Designing a minibinder against a Terrabacteria response regulator

A tyrosine on the last helix of the target offers a broad aromatic face to a binder, next to a strand whose backbone is open for pairing. The target is a response regulator transcription factor from the Terrabacteria group, possibly just one domain of it. All structures here, and every gain, loss or tie, are computed rather than measured.

Target sequence: MTVESPVVTEPHIRLLIVDDHPAVRKGLTSLLNNEPDMEVIAAVGSGEEAVAAARTTTPDVVLMDVSMPGMGGIEATRQLASAHPGLRVVMLTSFGGHKRLHTALENGAVGYLVKDATPQEILRTLRYVARF

Starting binder, the first lead: SDETKEALKELEEVLKEDGDKMSPEEREFLLSLIKVTKEYEKRGDKVKVFIFKHENGGYSFAFIKLPN

The predicted pose of the binder on its target:
């Protein structure tokens, strides 16, 4: 008789998604929630909502769109990094957003990923950042 | 740091090998990554890059600031 112990899994990577396009939020939510080591705990449409959501949830990683109306992704990142030490913010940007790369990093982002990355490239990046 | 020097070497190799084949936007993004990576190496900061080459010739990139 073989006794098979349950595999003890690591805690899920808890993700906050921030993008002002509903289709992007839904697509990322579906992609990330399909993974056994990930959970999208909130998906919001603005920087203001991201700041509010972080007060009531415990994300490990934020996937933050750079270009949003209002507060925008860089200011939201600054506020999140200030209020939540250890929260890792990864900016999601188009190739045309390269001029904002340095500013985002100086305002607390831990990294950047281009939006046209494939699903597997997104997953690899998020897993890498989450293990910090 | 060694990580940042390696990241810079990888980015510069892509520019040398495929820079002429990239779209203008891809090339400008890569040049910006190289510039930021050089600044981080000068500061002593650690960086990891992911360089994803797609079968159809395009690229995507990730840039990650590592903890010290």
């Amino acid at each position: 008789m073989t006794v098979e112990s349950p595999v003890v899994t690591e805690p899920h990577i808890r993700l906050l998604i921030v993008d002002d396009h509903p289709a992007v939020r839904k697509g990322l939510t579906s992609l990330l929630n399909n993974e056994p080591d990930m959970e999208v705990i909130a998906a919001v449409g603005s920087g203001e909502e991201a700041v509010a959501a972080a007060r009531t949830t415990t994300p490990d990683v934020v996937l933050m769109d750079v270009s949003m109306p209002g507060m925008g992704g860089i200011e939201a990142t600054r506020q999140l990094a200030s209020a939540h030490p250890g929260l890792r913010v990864v900016m999601l940007t188009s190739f045309g957003g390269h001029k904002r790369l340095h500013t985002a990093l100086e305002n607390g982002a831990v990294g950047y990923l281009v939006k046209d990355a494939t699903p597997q490239e997104i997953l690899r990046t998020l897993r890498y950042v989450a293990r910090f | 740091s060694d990580e940042t020097k390696e990241a810079l070497k990888e980015l510069e190799e892509v520019l040398k090998e495929d820079g002429d084949k990239m779209s203008p936007e891809e090339r400008e993004f890569l040049l910006s990554l190289i510039k930021v990576t050089k600044e981080y190496e000068k500061r002593g900061d650690k960086v990891k890059v992911f360089i994803f080459k797609h079968e159809n010739g395009g690229y995507s990139f990730a840039f990650i600031k590592l903890p010290n």

The binder's second strand pairs with target Val110, Tyr112 and Val114. Side chains from its sheet cover the target helix bearing Glu121, Thr125 and Tyr128, while its second helix lies across target Phe95, His98, Leu101 and Leu105.

Trial 1 makes I64L in the binder's second strand, where Ile64 touches target Tyr128, Val129 and Phe132. Predicted affinity rises. Leu64 keeps Tyr128 and Val129 but leaves Phe132, and neighbouring contacts with target Thr125 and Val110 fade. The contacts do not explain the gain, though leucine's shape may fit this hydrophobic patch better. This design becomes the current lead.

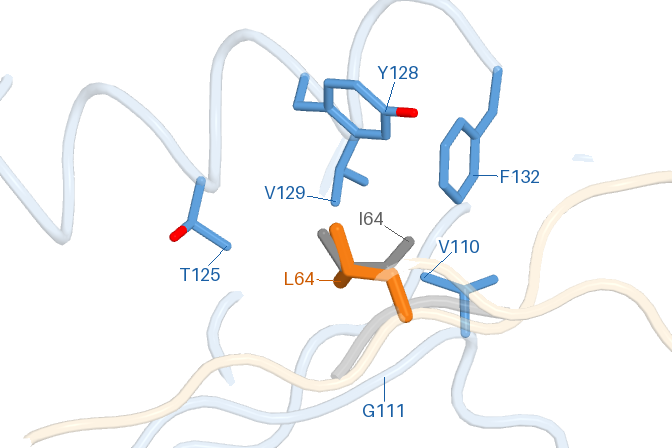
I64L near target Tyr128, Val129 and Phe132, with the old side chain gray, the new one orange and target residues blue. In every panel, a dashed line is a polar contact in that particular model; the text counts only contacts that most of the models share.

Trial 2 combines F52N and L64Q. Phe52, in the first strand, rests against target Glu121 and Arg124, and Leu64 against Tyr128 and Val129. Predicted affinity falls sharply, and no reliable pose emerges. Making both positions polar probably strips greasy surface from the sheet, but the blame cannot be divided. Neither change is kept.

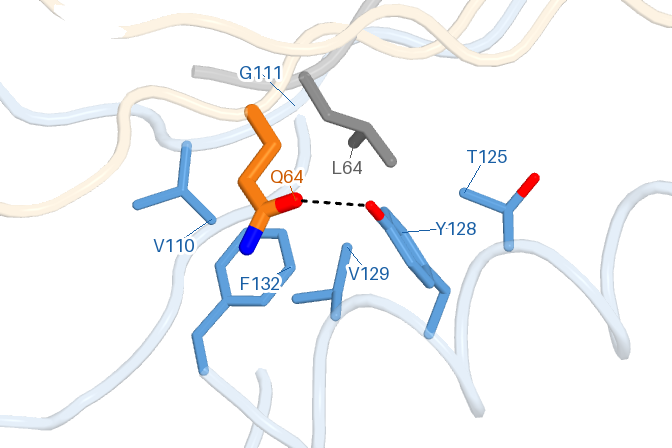
L64Q with target Thr125, Tyr128, Val129 and Phe132.

Trial 3 tests R43Y in the second helix, where Arg43 forms a salt bridge with target Glu106. Predicted affinity is essentially unchanged. Tyr43 finds no stable partner, and binder Tyr40 loses its hydrogen bond to Glu106, so these polar links seem to contribute little. The current lead stays.

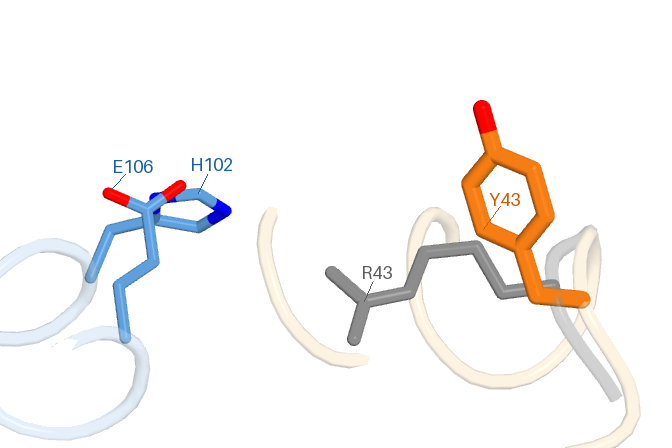
R43Y beside target His102 and Glu106.

Trial 4 changes the same helix with E26Y and Y40H. Glu26 touches target Phe95, while Tyr40 covers Leu105 and hydrogen-bonds to Glu106. The predicted effect is strongly negative. Tyr26 still meets Phe95, but His40 only grazes Leu105, and binder Phe61 loses both Phe95 and its backbone bond to target Val114. Poorer cover of Leu105 or crowding near Phe95 could be responsible. Both changes are dropped.

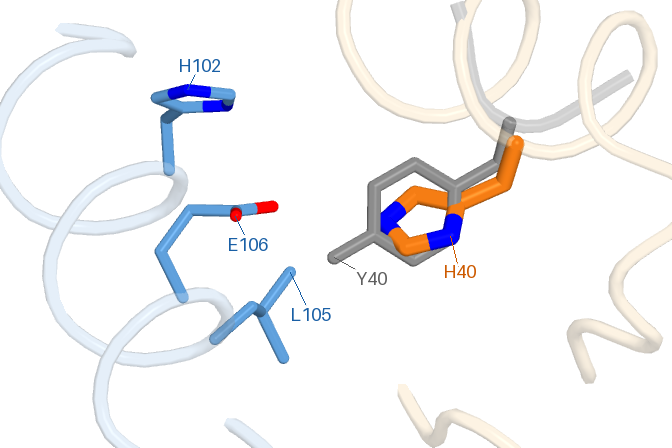
Y40H with target His102, Leu105 and Glu106.

In trial 5, K48Q and A62V alter the sheet. Lys48 lies against target Tyr128, and Ala62 just brushes Tyr112, Leu113 and Thr125. Predicted affinity decreases. Gln48 retains Tyr128 and Val62 reaches Thr125, but the backbone bond to Val114 disappears, along with contacts to Ala117 and Arg124. The branched valine may prop the strands apart, though it is not tested alone. The current lead is retained.

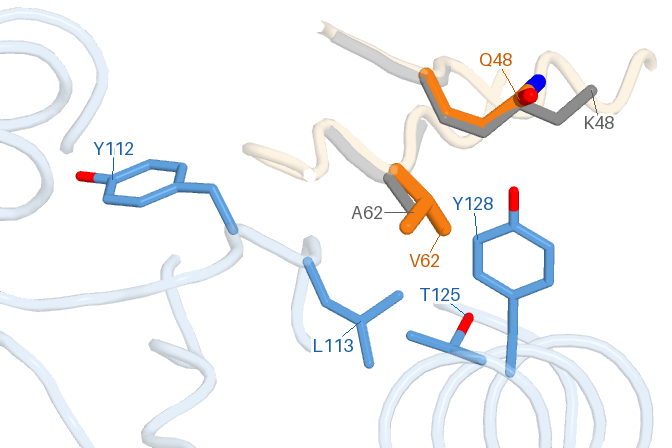
A62V and K48Q with target Tyr112, Leu113, Thr125 and Tyr128.

Trial 6 pairs F63M with L64A. Phe63 contacts target Leu105 and Tyr112, and Leu64 contacts Tyr128 and Val129. The result is a large fall in predicted affinity. Met63 preserves only the backbone bond to Tyr112, and Ala64 no longer reaches Val129. Strand pairing apparently needs hydrophobic bulk around it, and added contacts from binder Ala62 and Lys65 do not compensate. The pair is discarded.

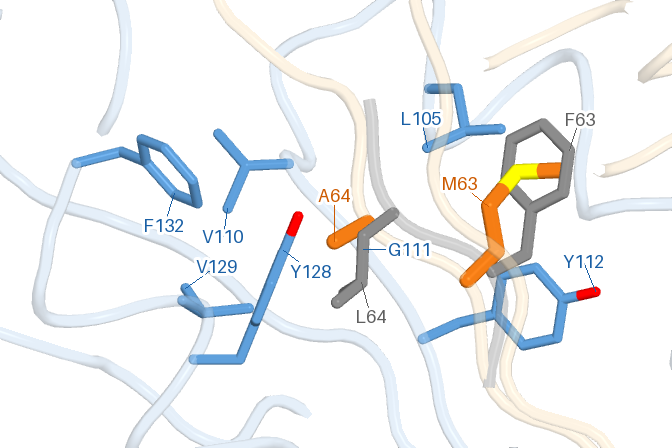
L64A and F63M with target Leu105, Tyr112, Tyr128 and Val129.

Trial 7 introduces E26Q and E28W, at helix positions touching target Phe95 and His98 respectively. The predicted effect is neutral. Gln26 and Trp28 keep the same partners, suggesting that neither negative charge is essential and that the large ring adds little. The current lead stands.

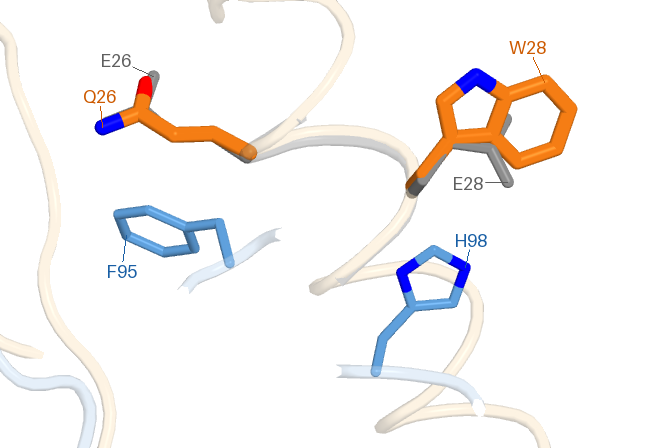
E26Q and E28W against target Phe95 and His98.

Trial 8 makes R43E and P67L. Arg43 pairs with target Glu106, and Pro67, in the binder's tail, rests on Phe132. Predicted affinity falls. Glu43 has no steady contact and Leu67 merely skims target Arg88, although new hydrogen bonds form elsewhere. Since losing the salt bridge was tolerated in trial 3, repulsion from Glu106 or the lost Phe132 contact is a likelier cause. Neither change carries forward.

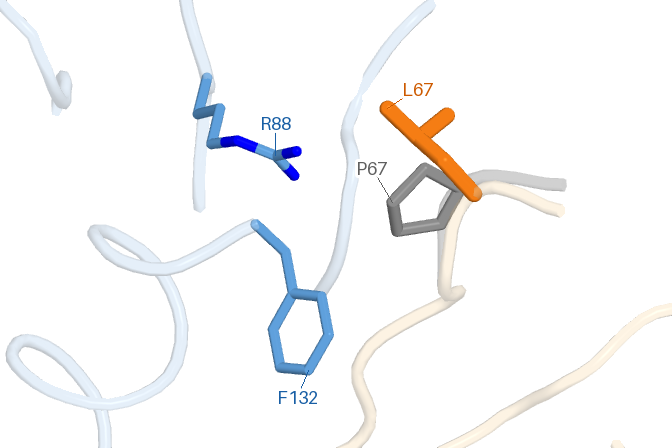
P67L with target Arg88 and Phe132.

Trial 9 tries Y40R and H54M. Tyr40 contacts target Leu105 and Glu106, while His54, in the first strand, hydrogen-bonds to Glu121. Predicted affinity decreases steeply. Arg40 gains a salt bridge to Glu106 but uncovers Leu105, and Met54 makes no lasting contact. An exposed ion pair is probably a poor exchange for ring packing and the Glu121 bond. The current lead remains.

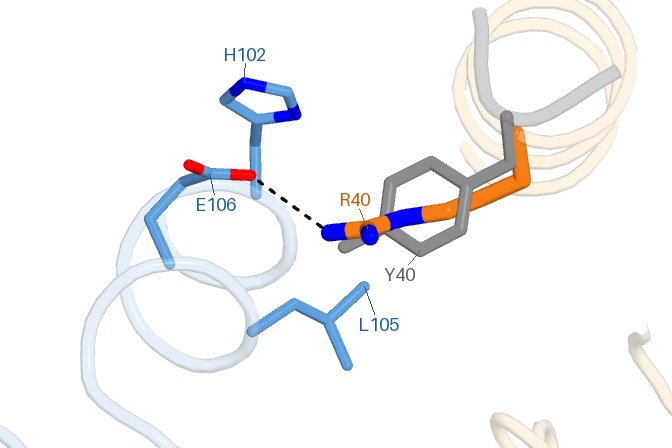
Y40R near target His102, Leu105 and Glu106.

Trial 10 joins E26L to L64K. Glu26 touches target Phe95, and Leu64 sits against Tyr128 and Val129. The predicted effect is negative and large. The binder shifts, bringing Leu26 to His98 and Lys64 to Phe132, while binder Phe29 loses target Thr93, Phe95 and Val114. A charge in the hydrophobic patch may drive the move, though E26L could contribute. Both are set aside.

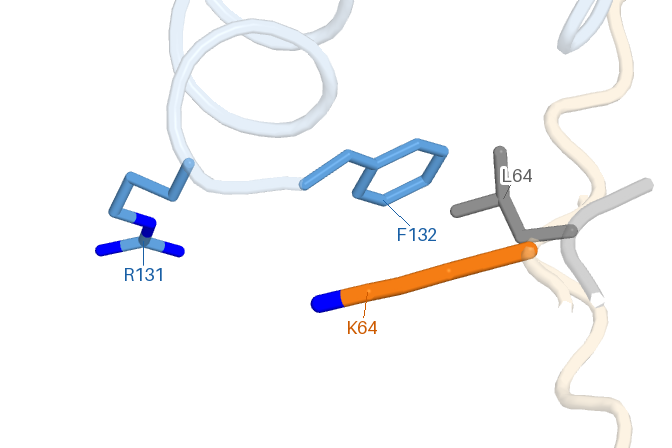
L64K with target Arg131 and Phe132, the old binder laid onto the new pose.

Trial 11 combines F29L and H54Q. Phe29, on the second helix, nestles among target Thr93, Phe95, His98, Tyr112 and Val114, and His54 bonds to Glu121. Predicted affinity decreases. Leu29 reaches only Phe95 and His98, Gln54 barely meets Glu121, and binder Ser60 also loses its bond to that glutamate. Leucine likely underfills the pocket, but the weakened polar contacts may share the cost. The changes are not adopted.

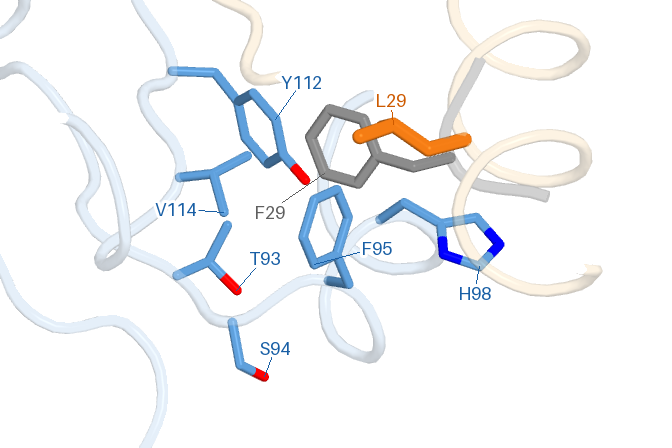
F29L among target Thr93, Phe95, His98, Tyr112 and Val114.

Trial 12 makes L33Q, a helix turn further on, where Leu33 touches target Leu101 and Tyr112. Predicted affinity holds about level. Gln33 lies against Tyr112 and hydrogen-bonds to it, while binder Phe29 picks up Leu101, which may offset the lost leucine. The current lead is unchanged.

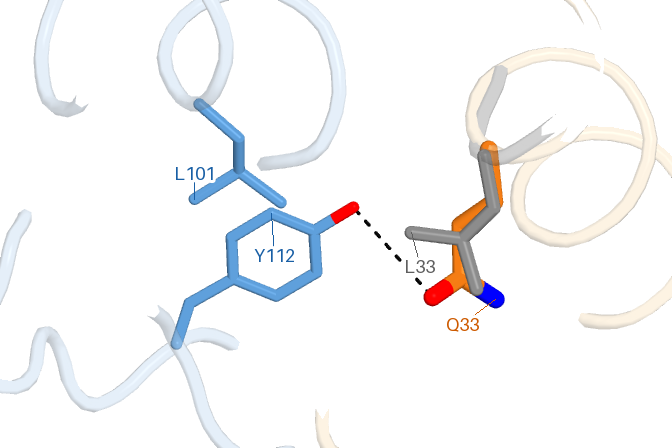
L33Q beside target Leu101 and Tyr112.

Trial 13 tests V36I, where the helix residue Val36 meets target Leu101 and His102. There is no clear change in predicted affinity. Ile36 touches the same residues, so the extra carbon seems to fit without adding much. Valine stays.

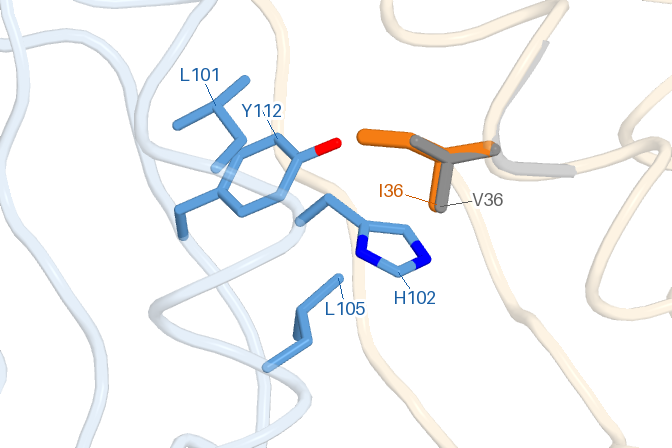
V36I with target Leu101, His102, Leu105 and Tyr112.

Trial 14 brings together E26I and L66P. Glu26 contacts target Phe95, and Leu66, in the tail, contacts Tyr128 and Phe132. The predicted effect is positive. Ile26 stays on Phe95, and binder Glu25 now touches that ring and hydrogen-bonds to the backbone of target Gly96. Pro66 keeps only Phe132, while binder Lys65 regains target Val110. A greasier partner for Phe95, a stiffer tail, or both may help. This design becomes the current lead.

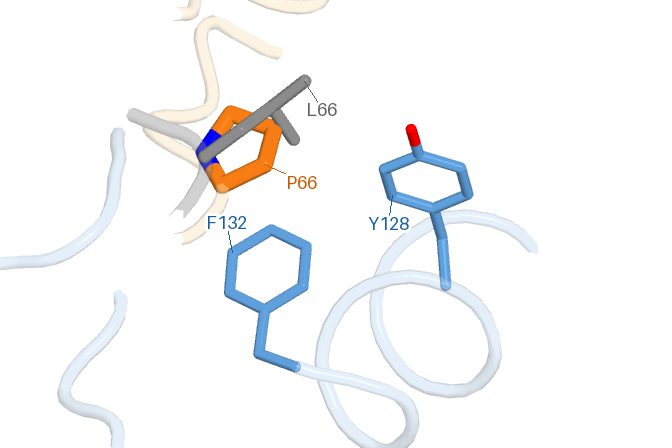
L66P with target Tyr128 and Phe132.

Trial 15 applies S60L and P67E. Ser60, in the second strand, touches target Ala117 and hydrogen-bonds to Glu121, while Pro67 rests on Phe132. Predicted affinity falls a long way, and the model cannot place the binder with confidence. Leucine may be too bulky beside Ala117, and glutamate may suit Phe132 poorly, but without a pose both ideas are tentative. Neither change is kept.

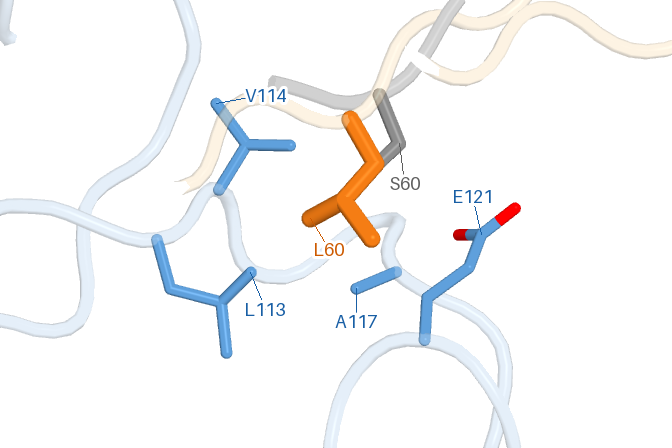
S60L near target Val114, Ala117 and Glu121, the variant laid onto the earlier design's pose.

Trial 16 makes E39N and F50D. Glu39, on the helix, only grazes target His102, whereas Phe50, in the first strand, spans Arg124, Thr125 and Tyr128. Predicted affinity decreases. Asn39 has no stable partner, Asp50 hardly reaches Arg124, and binder Leu64 slips off target Val129. Losing the ring is the likelier cause, with a nearby opposite charge apparently no substitute. The current lead holds.

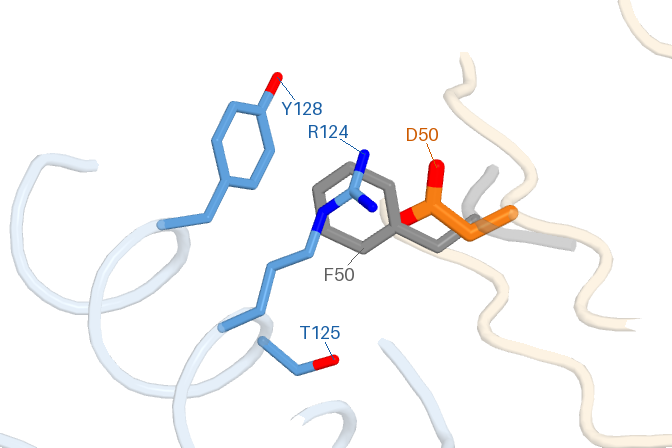
F50D facing target Arg124, Thr125 and Tyr128.

Trial 17 pairs S60A with K65L. Ser60 contacts target Ala117 and Glu121, and Lys65, just past the second strand, touches Val110 and bonds to its backbone. Predicted affinity increases. Ala60 keeps Ala117 while giving up the Glu121 hydrogen bond, and Leu65 retains the Val110 contacts and adds Leu105. Wider hydrophobic cover is a plausible reason, although the changes are not separated. Both are carried forward.

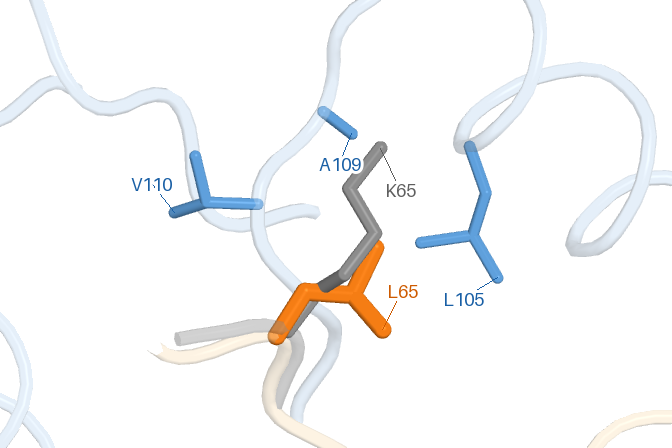
K65L with target Leu105, Ala109 and Val110.

The best design overall comes from trial 17 and carries E26I, S60A, I64L, K65L and L66P. Its predicted affinity is far higher than the starting binder's, and its interface is modelled with confidence.

Final binder: SDETKEALKELEEVLKEDGDKMSPEIREFLLSLIKVTKEYEKRGDKVKVFIFKHENGGYAFAFLLPPN

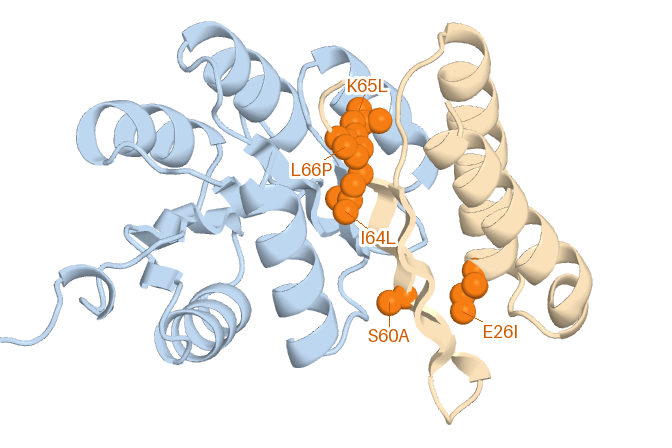
The whole final complex, with the target pale blue, the binder pale orange and side chains that differ from the start as orange spheres.

For this target, the predictions favor a binder strand that pairs through positions 61, 63 and 65 with target Val114, Tyr112 and Val110, flanked by hydrophobic side chains. On one side, binder Phe50, Phe52 and Leu64 cover the helix around target Tyr128. On the other, binder Phe29 fills the pocket beside target Phe95, and Tyr40, Phe63 and Leu65 cover target Leu105. The predictions also favor small residues at binder positions 60 and 62, histidine at 54 for target Glu121, isoleucine at 26, and prolines in the tail against target Phe132. Positions 28, 33 and 36 tolerate the substitutions tried, and the salt bridge to target Glu106 appears dispensable.

Designs are predicted to fare worse when they replace the interface aromatics, put a polar, charged or tiny residue at 64, or add bulk at 60 or 62. These preferences come mostly from paired changes, so the overall pattern is firmer than the verdict on any single position.